# A helical minibinder against TilS

The starting design is an 80-residue minibinder that lays two helices against the tRNA lysidine(34) synthetase TilS from Bacillota, or possibly one domain of it. All structures and effects described here are the expectations of a computational model, and real binding may differ.

Target sequence: MQVFPIKVGQTQIINHRKFSLLEDERSFTLTVENTPHEITLRTRRSGDKLLLSNGQHQKLSKRFINEKIPEYERDNYLILLFDNQIVWVEKIYNMSDYLKKGSKHYKIKLD

Starting design: SAEMYEFLIQQLEQMLDFFQNMFAEAQEEQRKQAEKKDGEGGFLSYYYKQLIKYLRFLIRQIREVLEFLVDQKKAAEAAQ

Predicted structure:
Amino acid sequence: MQVFPIKVGQTQIINHRKFSLLEDERSFTLTVENTPHEITLRTRRSGDKLLLSNGQHQKLSKRFINEKIPEYERDNYLILLFDNQIVWVEKIYNMSDYLKKGSKHYKIKLD
Amino acid sequence: SAEMYEFLIQQLEQMLDFFQNMFAEAQEEQRKQAEKKDGEGGFLSYYYKQLIKYLRFLIRQIREVLEFLVDQKKAAEAAQ
Repeated sequence: MQVFPIKVGQTQIINHRKFSLLEDERSFTLTVENTPHEITLRTRRSGDKLLLSNGQHQKLSKRFINEKIPEYERDNYLILLFDNQIVWVEKIYNMSDYLKKGSKHYKIKLD
Repeated sequence: SAEMYEFLIQQLEQMLDFFQNMFAEAQEEQRKQAEKKDGEGGFLSYYYKQLIKYLRFLIRQIREVLEFLVDQKKAAEAAQ
């Protein structure tokens, strides 16, 4: 598990890729109800789980299998957490697909 | 023009909302099929599972286009 420095409004280079997290009222990538107190960007950890609708959870390992992502690539997928809750996983998960609309909007760029 | 981009943004926002509602419905139907005890729900469970995967991809693509249009609108406004 690798943990990367992250600050809203900054572009960072992570494994030769540019990552940025921006708050913007006209962003459509991630919508949450409240400004997070703690923001974490890391790779996978044993026991990671994804919140779905109705309080259901799915193991991140199951999501990787369902998306046919080979084991040797899985440690390269970036995971964004707000207040220790996974809100986004590169290419395979967005919490905003499962939860009601909030008032805080974020743009995520990774290239 | 900025007006053109704003019109397109609003149209795609409506599409995003429409497909997000479909995504939520598909997940609820997939949940209902998972609660059935016999094999009759197997086809419908598979169908909704595939629909969910397709809708997730489509929603992601719509979001990417929306972010592009917002950037283009801001650039058009700065050029005025």

Both helices meet a target loop containing D24, R26, S27, F28 and T29. The binder's I9, E13, L66 and V70 surround the ring of target F28, while its R63 and E67 hydrogen-bond to the loop backbone. Farther along helix 1, binder F23 and Q27 rest on target Y98. Helix 2 also makes salt bridges to the target's D24, E67, D97 and K107.

Each mutant is compared with the template, the best design up to that point, and its changes are kept only where stated. Changes always refer to the binder, and target residues are marked as such.

## The Y98 edge and the F28 loop

Q27N shortens a helix 1 glutamine that lies against target Y98. Its predicted affinity comes out about even with the template's. Asparagine only grazes the ring, so the original contact seems to contribute little.

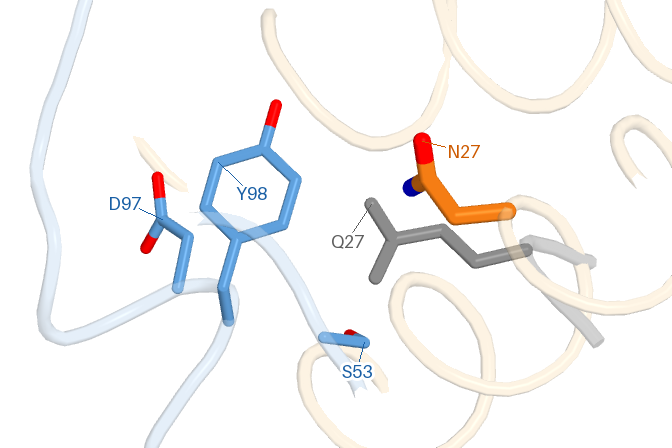
Q27N near target S53, D97 and Y98, with the old side chain in gray, the new one in orange and target residues in blue. Each close-up shows one of several predicted models, with close polar atoms joined by dashes; the description keeps to bonds found in a majority of the models.

I9V and L66W alter two residues that pack against target F28, while R56A removes a helix 2 salt bridge to target E67. The target is expected to be bound far worse than by the template. No reliable binding arrangement emerges. Tryptophan may crowd F28, but any of the three changes could be responsible.

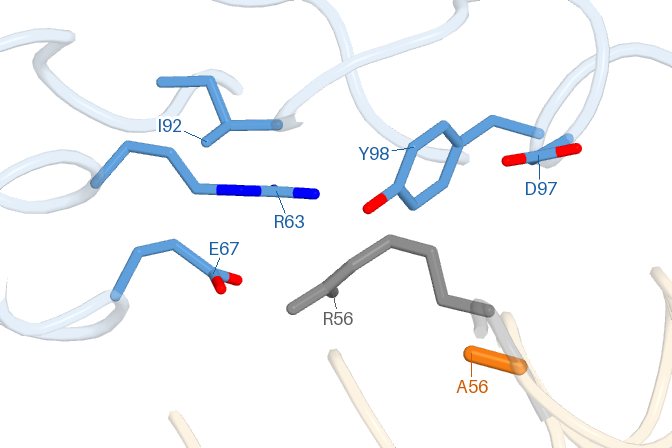
R56A with target R63, E67, I92, D97 and Y98.

L16I replaces a helix 1 leucine that just brushes target F28. The prediction is for weaker binding, and the complex can no longer be placed with confidence. So faint a contact does not explain this. Isoleucine branches close to the backbone and may disturb the binder's own packing.

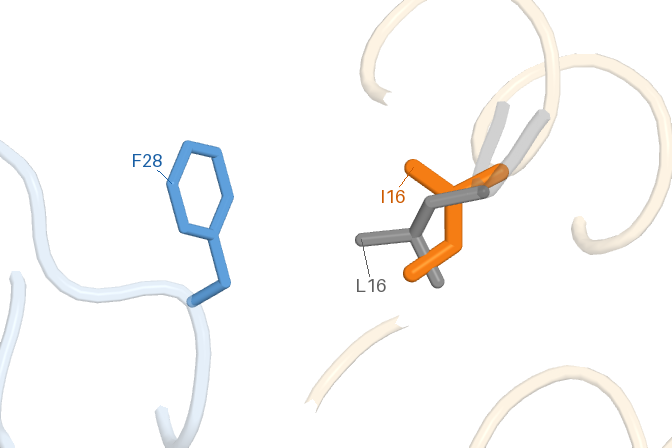
L16I beside target F28.

## The charged face of helix 2

R56W, R63W and K73E replace three basic residues. R56 pairs with target E67, R63 holds target D97 and the backbone of target F28, and K73 lies near the like-charged target R26. Computed affinity falls far behind the template's, and no dependable complex forms. Tryptophan cannot make either salt bridge, a plausible cause, although the changes are not separated.

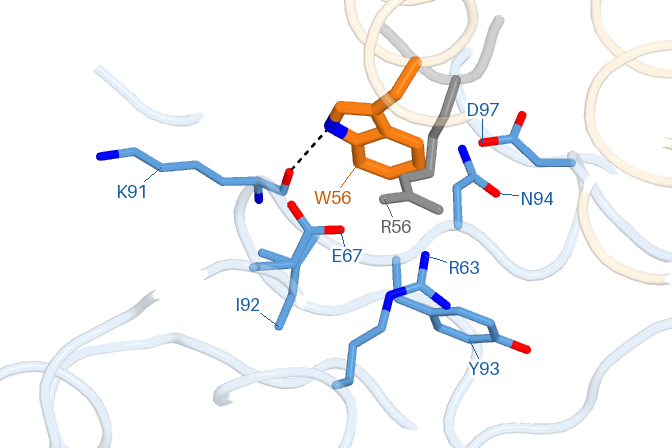
R56W among target R63, E67, K91, I92, Y93, N94 and D97.

Following R60Y, which replaces an arginine resting on target K91, the target is predicted to be bound about as well as before. Tyrosine makes no lasting contact, suggesting that the interface depends little on this position.

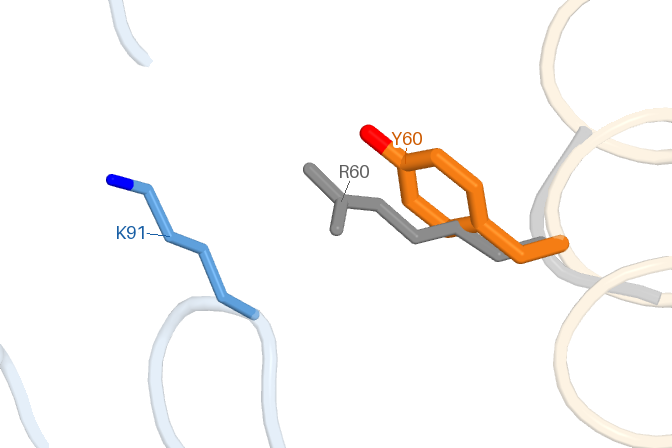
R60Y beside target K91.

Q50E and K53R change a glutamine with no consistent partner and a lysine that skims target N66. Modelled binding improves, and this mutant becomes the template. R53 packs against target E67, forms a salt bridge with it and hydrogen-bonds to its backbone, despite lying near the positive target K68. E50 lightly touches K68, and binder K49 gains a hydrogen bond to target N66. Arginine's broad, hydrogen-bonding tip probably helps, though neither change is tested alone.

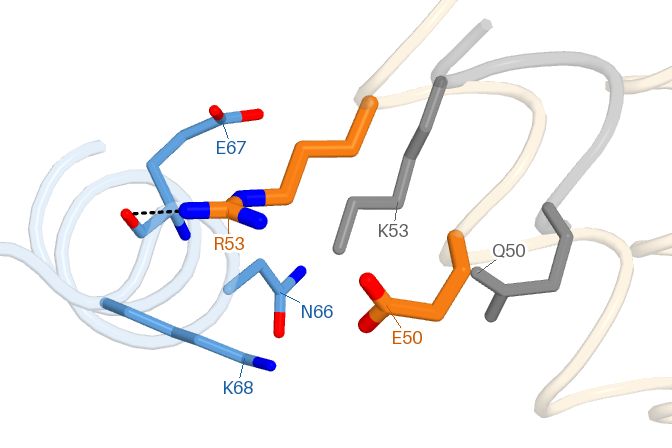
Q50E and K53R facing target N66, E67 and K68.

## The outer contacts of both helices

R31L changes a helix 1 residue that hardly reaches target N54, and K74I replaces the helix 2 partner of target D24. Predicted affinity comes out behind the template's. L31 only grazes target L52 and Q56, I74 finds no regular partner, and binder K49 leaves target N66. Losing the D24 salt bridge may outweigh a new hydrogen bond from binder Q20 to target D97.

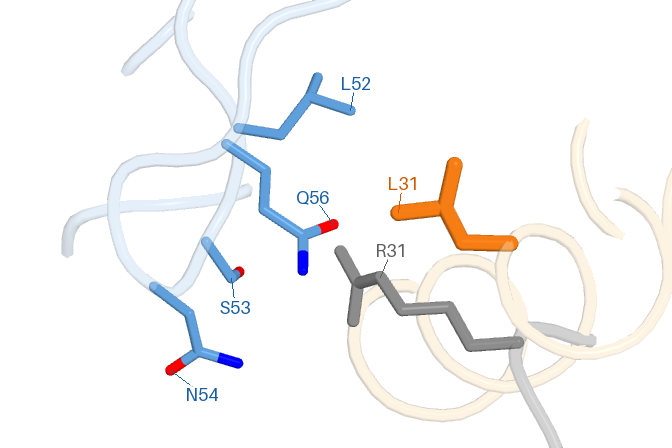
R31L near target L52, S53, N54 and Q56.

D71L removes an aspartate that pairs with target K107 and K109, and K73I removes the positive charge near target R26. The target is expected to be bound much worse. Both new side chains make only glancing contact, and binder E67 also loses its salt bridge to K107. Leaving these lysines without acidic partners probably costs more than any relief of repulsion at R26.

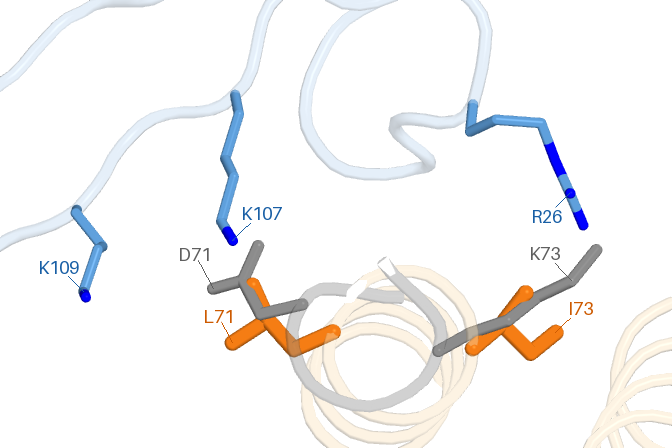
D71L and K73I with target R26, K107 and K109.

R31K and R56K preserve charge at two sites: R31 is marginal, whereas R56 pairs with target E67 and packs on target I92. The prediction is weakened binding. K31 stays marginal, and K56 loses both contacts while remaining near the like-charged target R63. Binder R53 also loses its salt bridge, and K49 its hold on target N66. Positive charge alone seems insufficient at 56, where arginine's reach may matter.

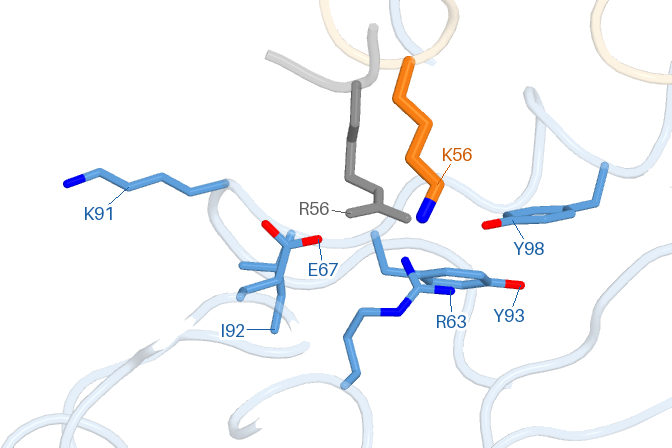
R56K among target R63, E67, K91, I92, Y93 and Y98.

## Around D97 and K100

Q20T shortens a helix 1 residue that packs on and hydrogen-bonds to target K100. Its computed affinity is roughly level with the template's. Threonine gives up the packing but keeps the hydrogen bond, which may be all this site needs.

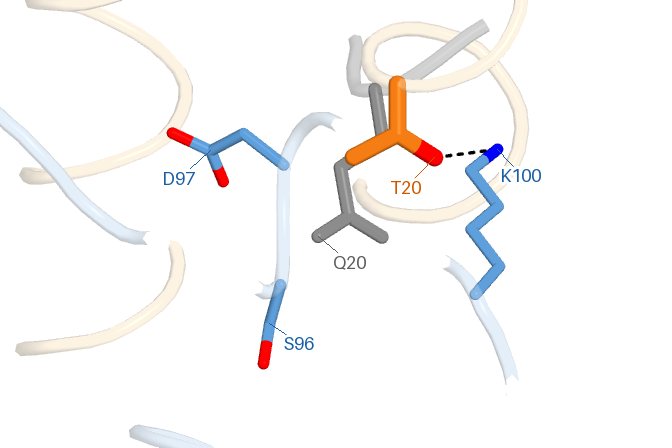
Q20T with target S96, D97 and K100.

K49V removes a hydrogen-bond donor to target N66, and R63E reverses the charge of the arginine spanning target F28, T29 and D97. The target is predicted to be bound far worse, with no trustworthy placement of the binder. Glutamate would repel D97 and could not donate the hydrogen bond to the loop backbone, making it the likelier cause.

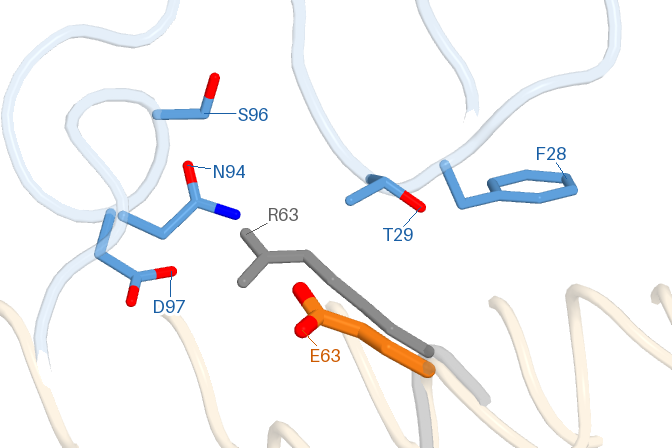
R63E, laid onto the earlier design's pose, with target F28, T29, N94, S96 and D97.

Q20E and N21I alter residues that respectively bond to and graze target K100, while L66P replaces a leucine against target F28. Modelled binding is greatly weakened, and the complex is again uncertain. Proline probably disrupts helix 2, which would mask any effect of the other changes.

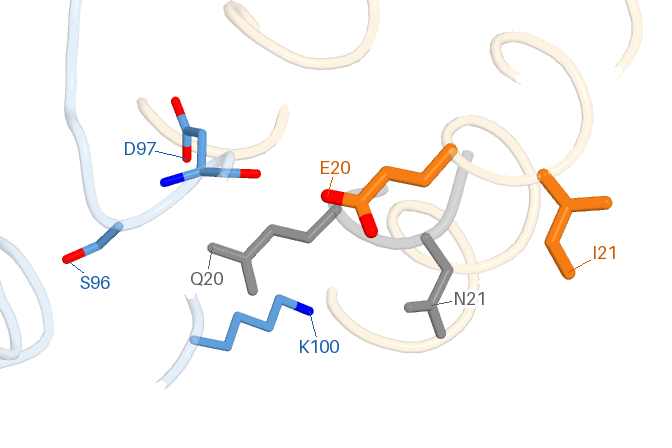
Q20E and N21I, laid onto the earlier design's pose, with target S96, D97 and K100.

## The F28 loop and its neighboring lysines

L66G removes the side chain against target F28, and E67D shortens the acid that bonds to the loop and pairs with target K107. Predicted affinity comes out ahead, and both changes enter the template. G66 scarcely touches F28, but D67 and binder L12 now pack on it. D67 hydrogen-bonds to target S27, T29 and the F28 backbone, though its K107 salt bridge is lost, as is binder K49's contact with target N66. The smaller pair may let the loop settle closer, offsetting glycine's usual cost in a helix.

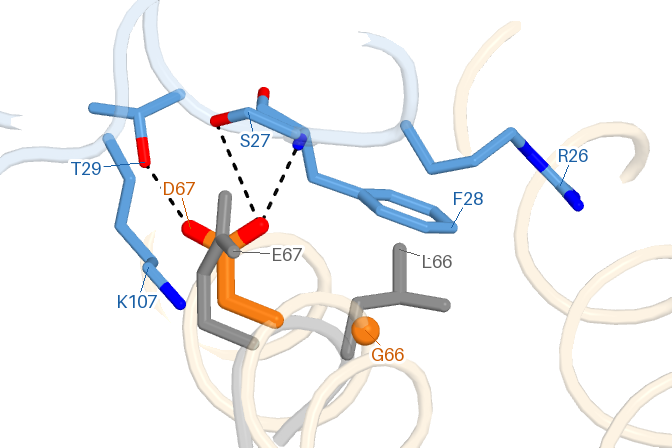
L66G and E67D against target R26, S27, F28, T29 and K107.

Following D71T, at the aspartate that bridges target K107 and K109 near the like-charged target D24, the target is expected to be bound worse. Threonine offers just a hydrogen bond to K107, and binder R60 and R63 lose some packing. This single change supports a need for negative charge here, as D71L suggested.

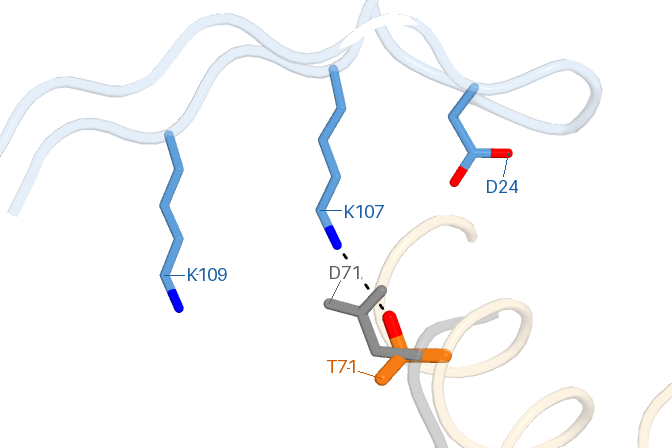
D71T with target D24, K107 and K109.

V70P and K73L change two neighbors of target R26, the valine packed against it and the lysine near its charge. The prediction is for much weaker binding. P70 still touches R26 and L73 has no stable contact, so the contacts explain little. Proline lacks the backbone NH needed for helical hydrogen bonding and may distort helix 2.

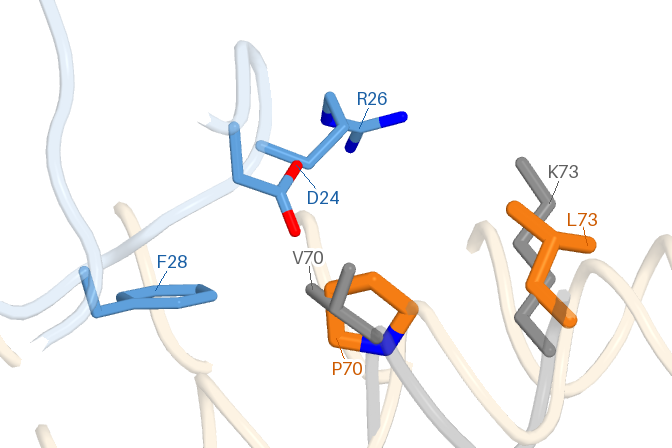
V70P and K73L near target D24, R26 and F28.

Q27F replaces the glutamine on target Y98, and D67T replaces the aspartate bonded to the loop. Computed affinity comes out behind the template's. F27 adds packing on target L52 and S53, but T67 loses every hydrogen bond to the loop and only rests on target K107. The extra packing apparently cannot make up for those bonds, although the two effects are not separated.

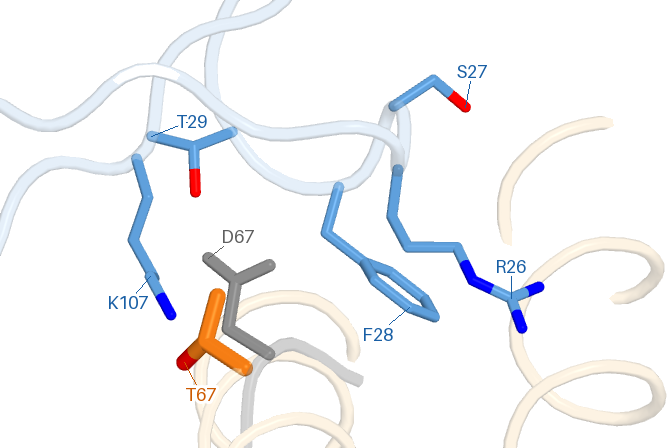
D67T with target R26, S27, F28, T29 and K107.

## The K68, Y98 and R26 contacts

R31N changes a residue now without a steady partner, and E50Q neutralizes one that now pairs with target K68. The target is predicted to be bound about equally well. Neither new residue holds a contact. The K68 salt bridge thus looks dispensable, pointing to K53R as the likelier source of the earlier gain.

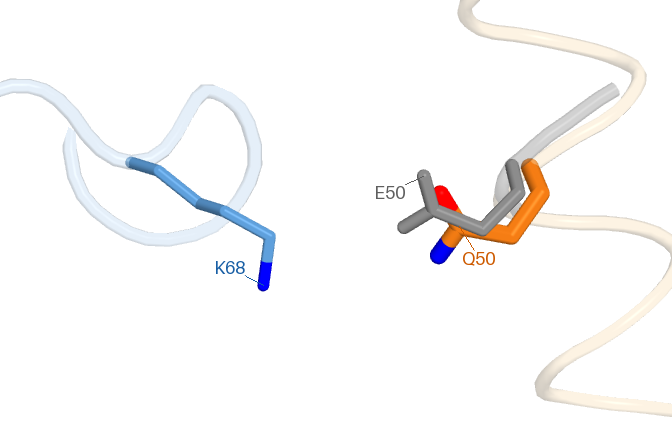
E50Q beside target K68.

Q27E puts a charge on the side chain lying against target Y98. Modelled binding improves, and the change is carried forward. Glutamate keeps the packing and adds a hydrogen bond to Y98, plausibly because a carboxylate is a stronger acceptor than an amide. Binder R56 also gains a hydrogen bond to the backbone of target I92.

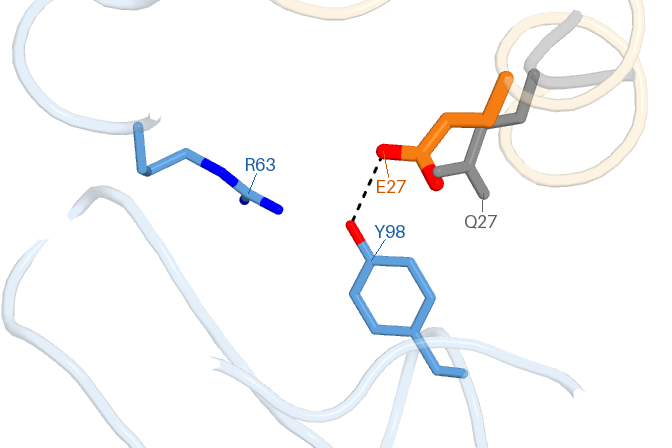
Q27E with target R63 and Y98.

E6D shortens a helix 1 partner of target R26, L58I alters a helix 2 residue with no steady target contact, and V70L enlarges one packed on target R26 and F28. Predicted affinity comes out ahead, and all three are kept. D6 loses the salt bridge and I58 remains out of contact, while L70 extends its packing to target S27 and K107. Leucine's greater reach and preference for helices are the likeliest explanation, though it is not tested alone.

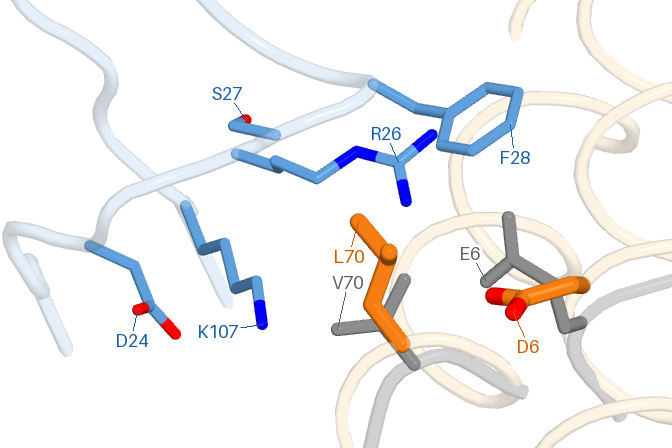
V70L and E6D with target D24, R26, S27, F28 and K107.

## The resulting design

This mutant is the best overall, with a confidently modelled interface and far better predicted binding than the starting design. It carries E6D, Q27E, Q50E, K53R, L58I, L66G, E67D and V70L.

Final design: SAEMYDFLIQQLEQMLDFFQNMFAEAEEEQRKQAEKKDGEGGFLSYYYKELIRYLRFIIRQIREVGDFLLDQKKAAEAAQ

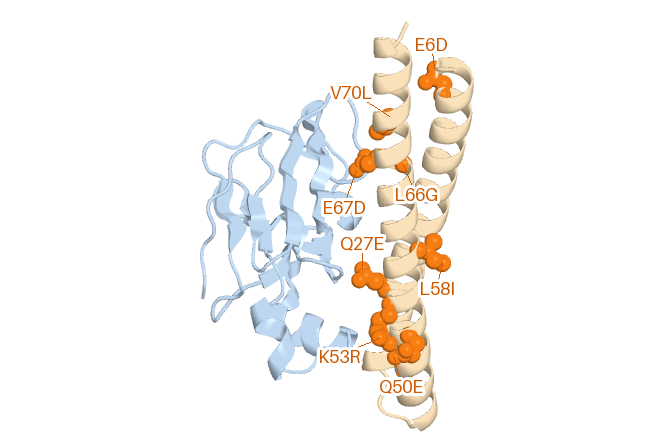
The final complex, with the target in pale blue, the binder in pale orange and side chains that differ from the start as orange spheres.

## What TilS asks of a binder

The predictions favor a close fit around the target's F28 loop. Binder I9, L12, E13 and L70 pack on the ring, while R63 and D67 hydrogen-bond to the backbone. Glycine at 66 with aspartate at 67 is preferred to the larger starting pair.

Around this center, they favor matching charges: an acid at 71 for target K107 and K109, arginine at 63 for target D97, arginines at 53 and 56 for target E67, and probably lysine at 74 for target D24. Glutamate at 27 suits target Y98. Positions 20, 50 and 60 appear more tolerant.

The model disfavors isoleucine at 16 and threonine at 71. Evidence from combined changes also argues against proline in helix 2, tryptophan at 56, 63 or 66, glutamate at 63, and exchanging salt-bridging residues for hydrophobic ones.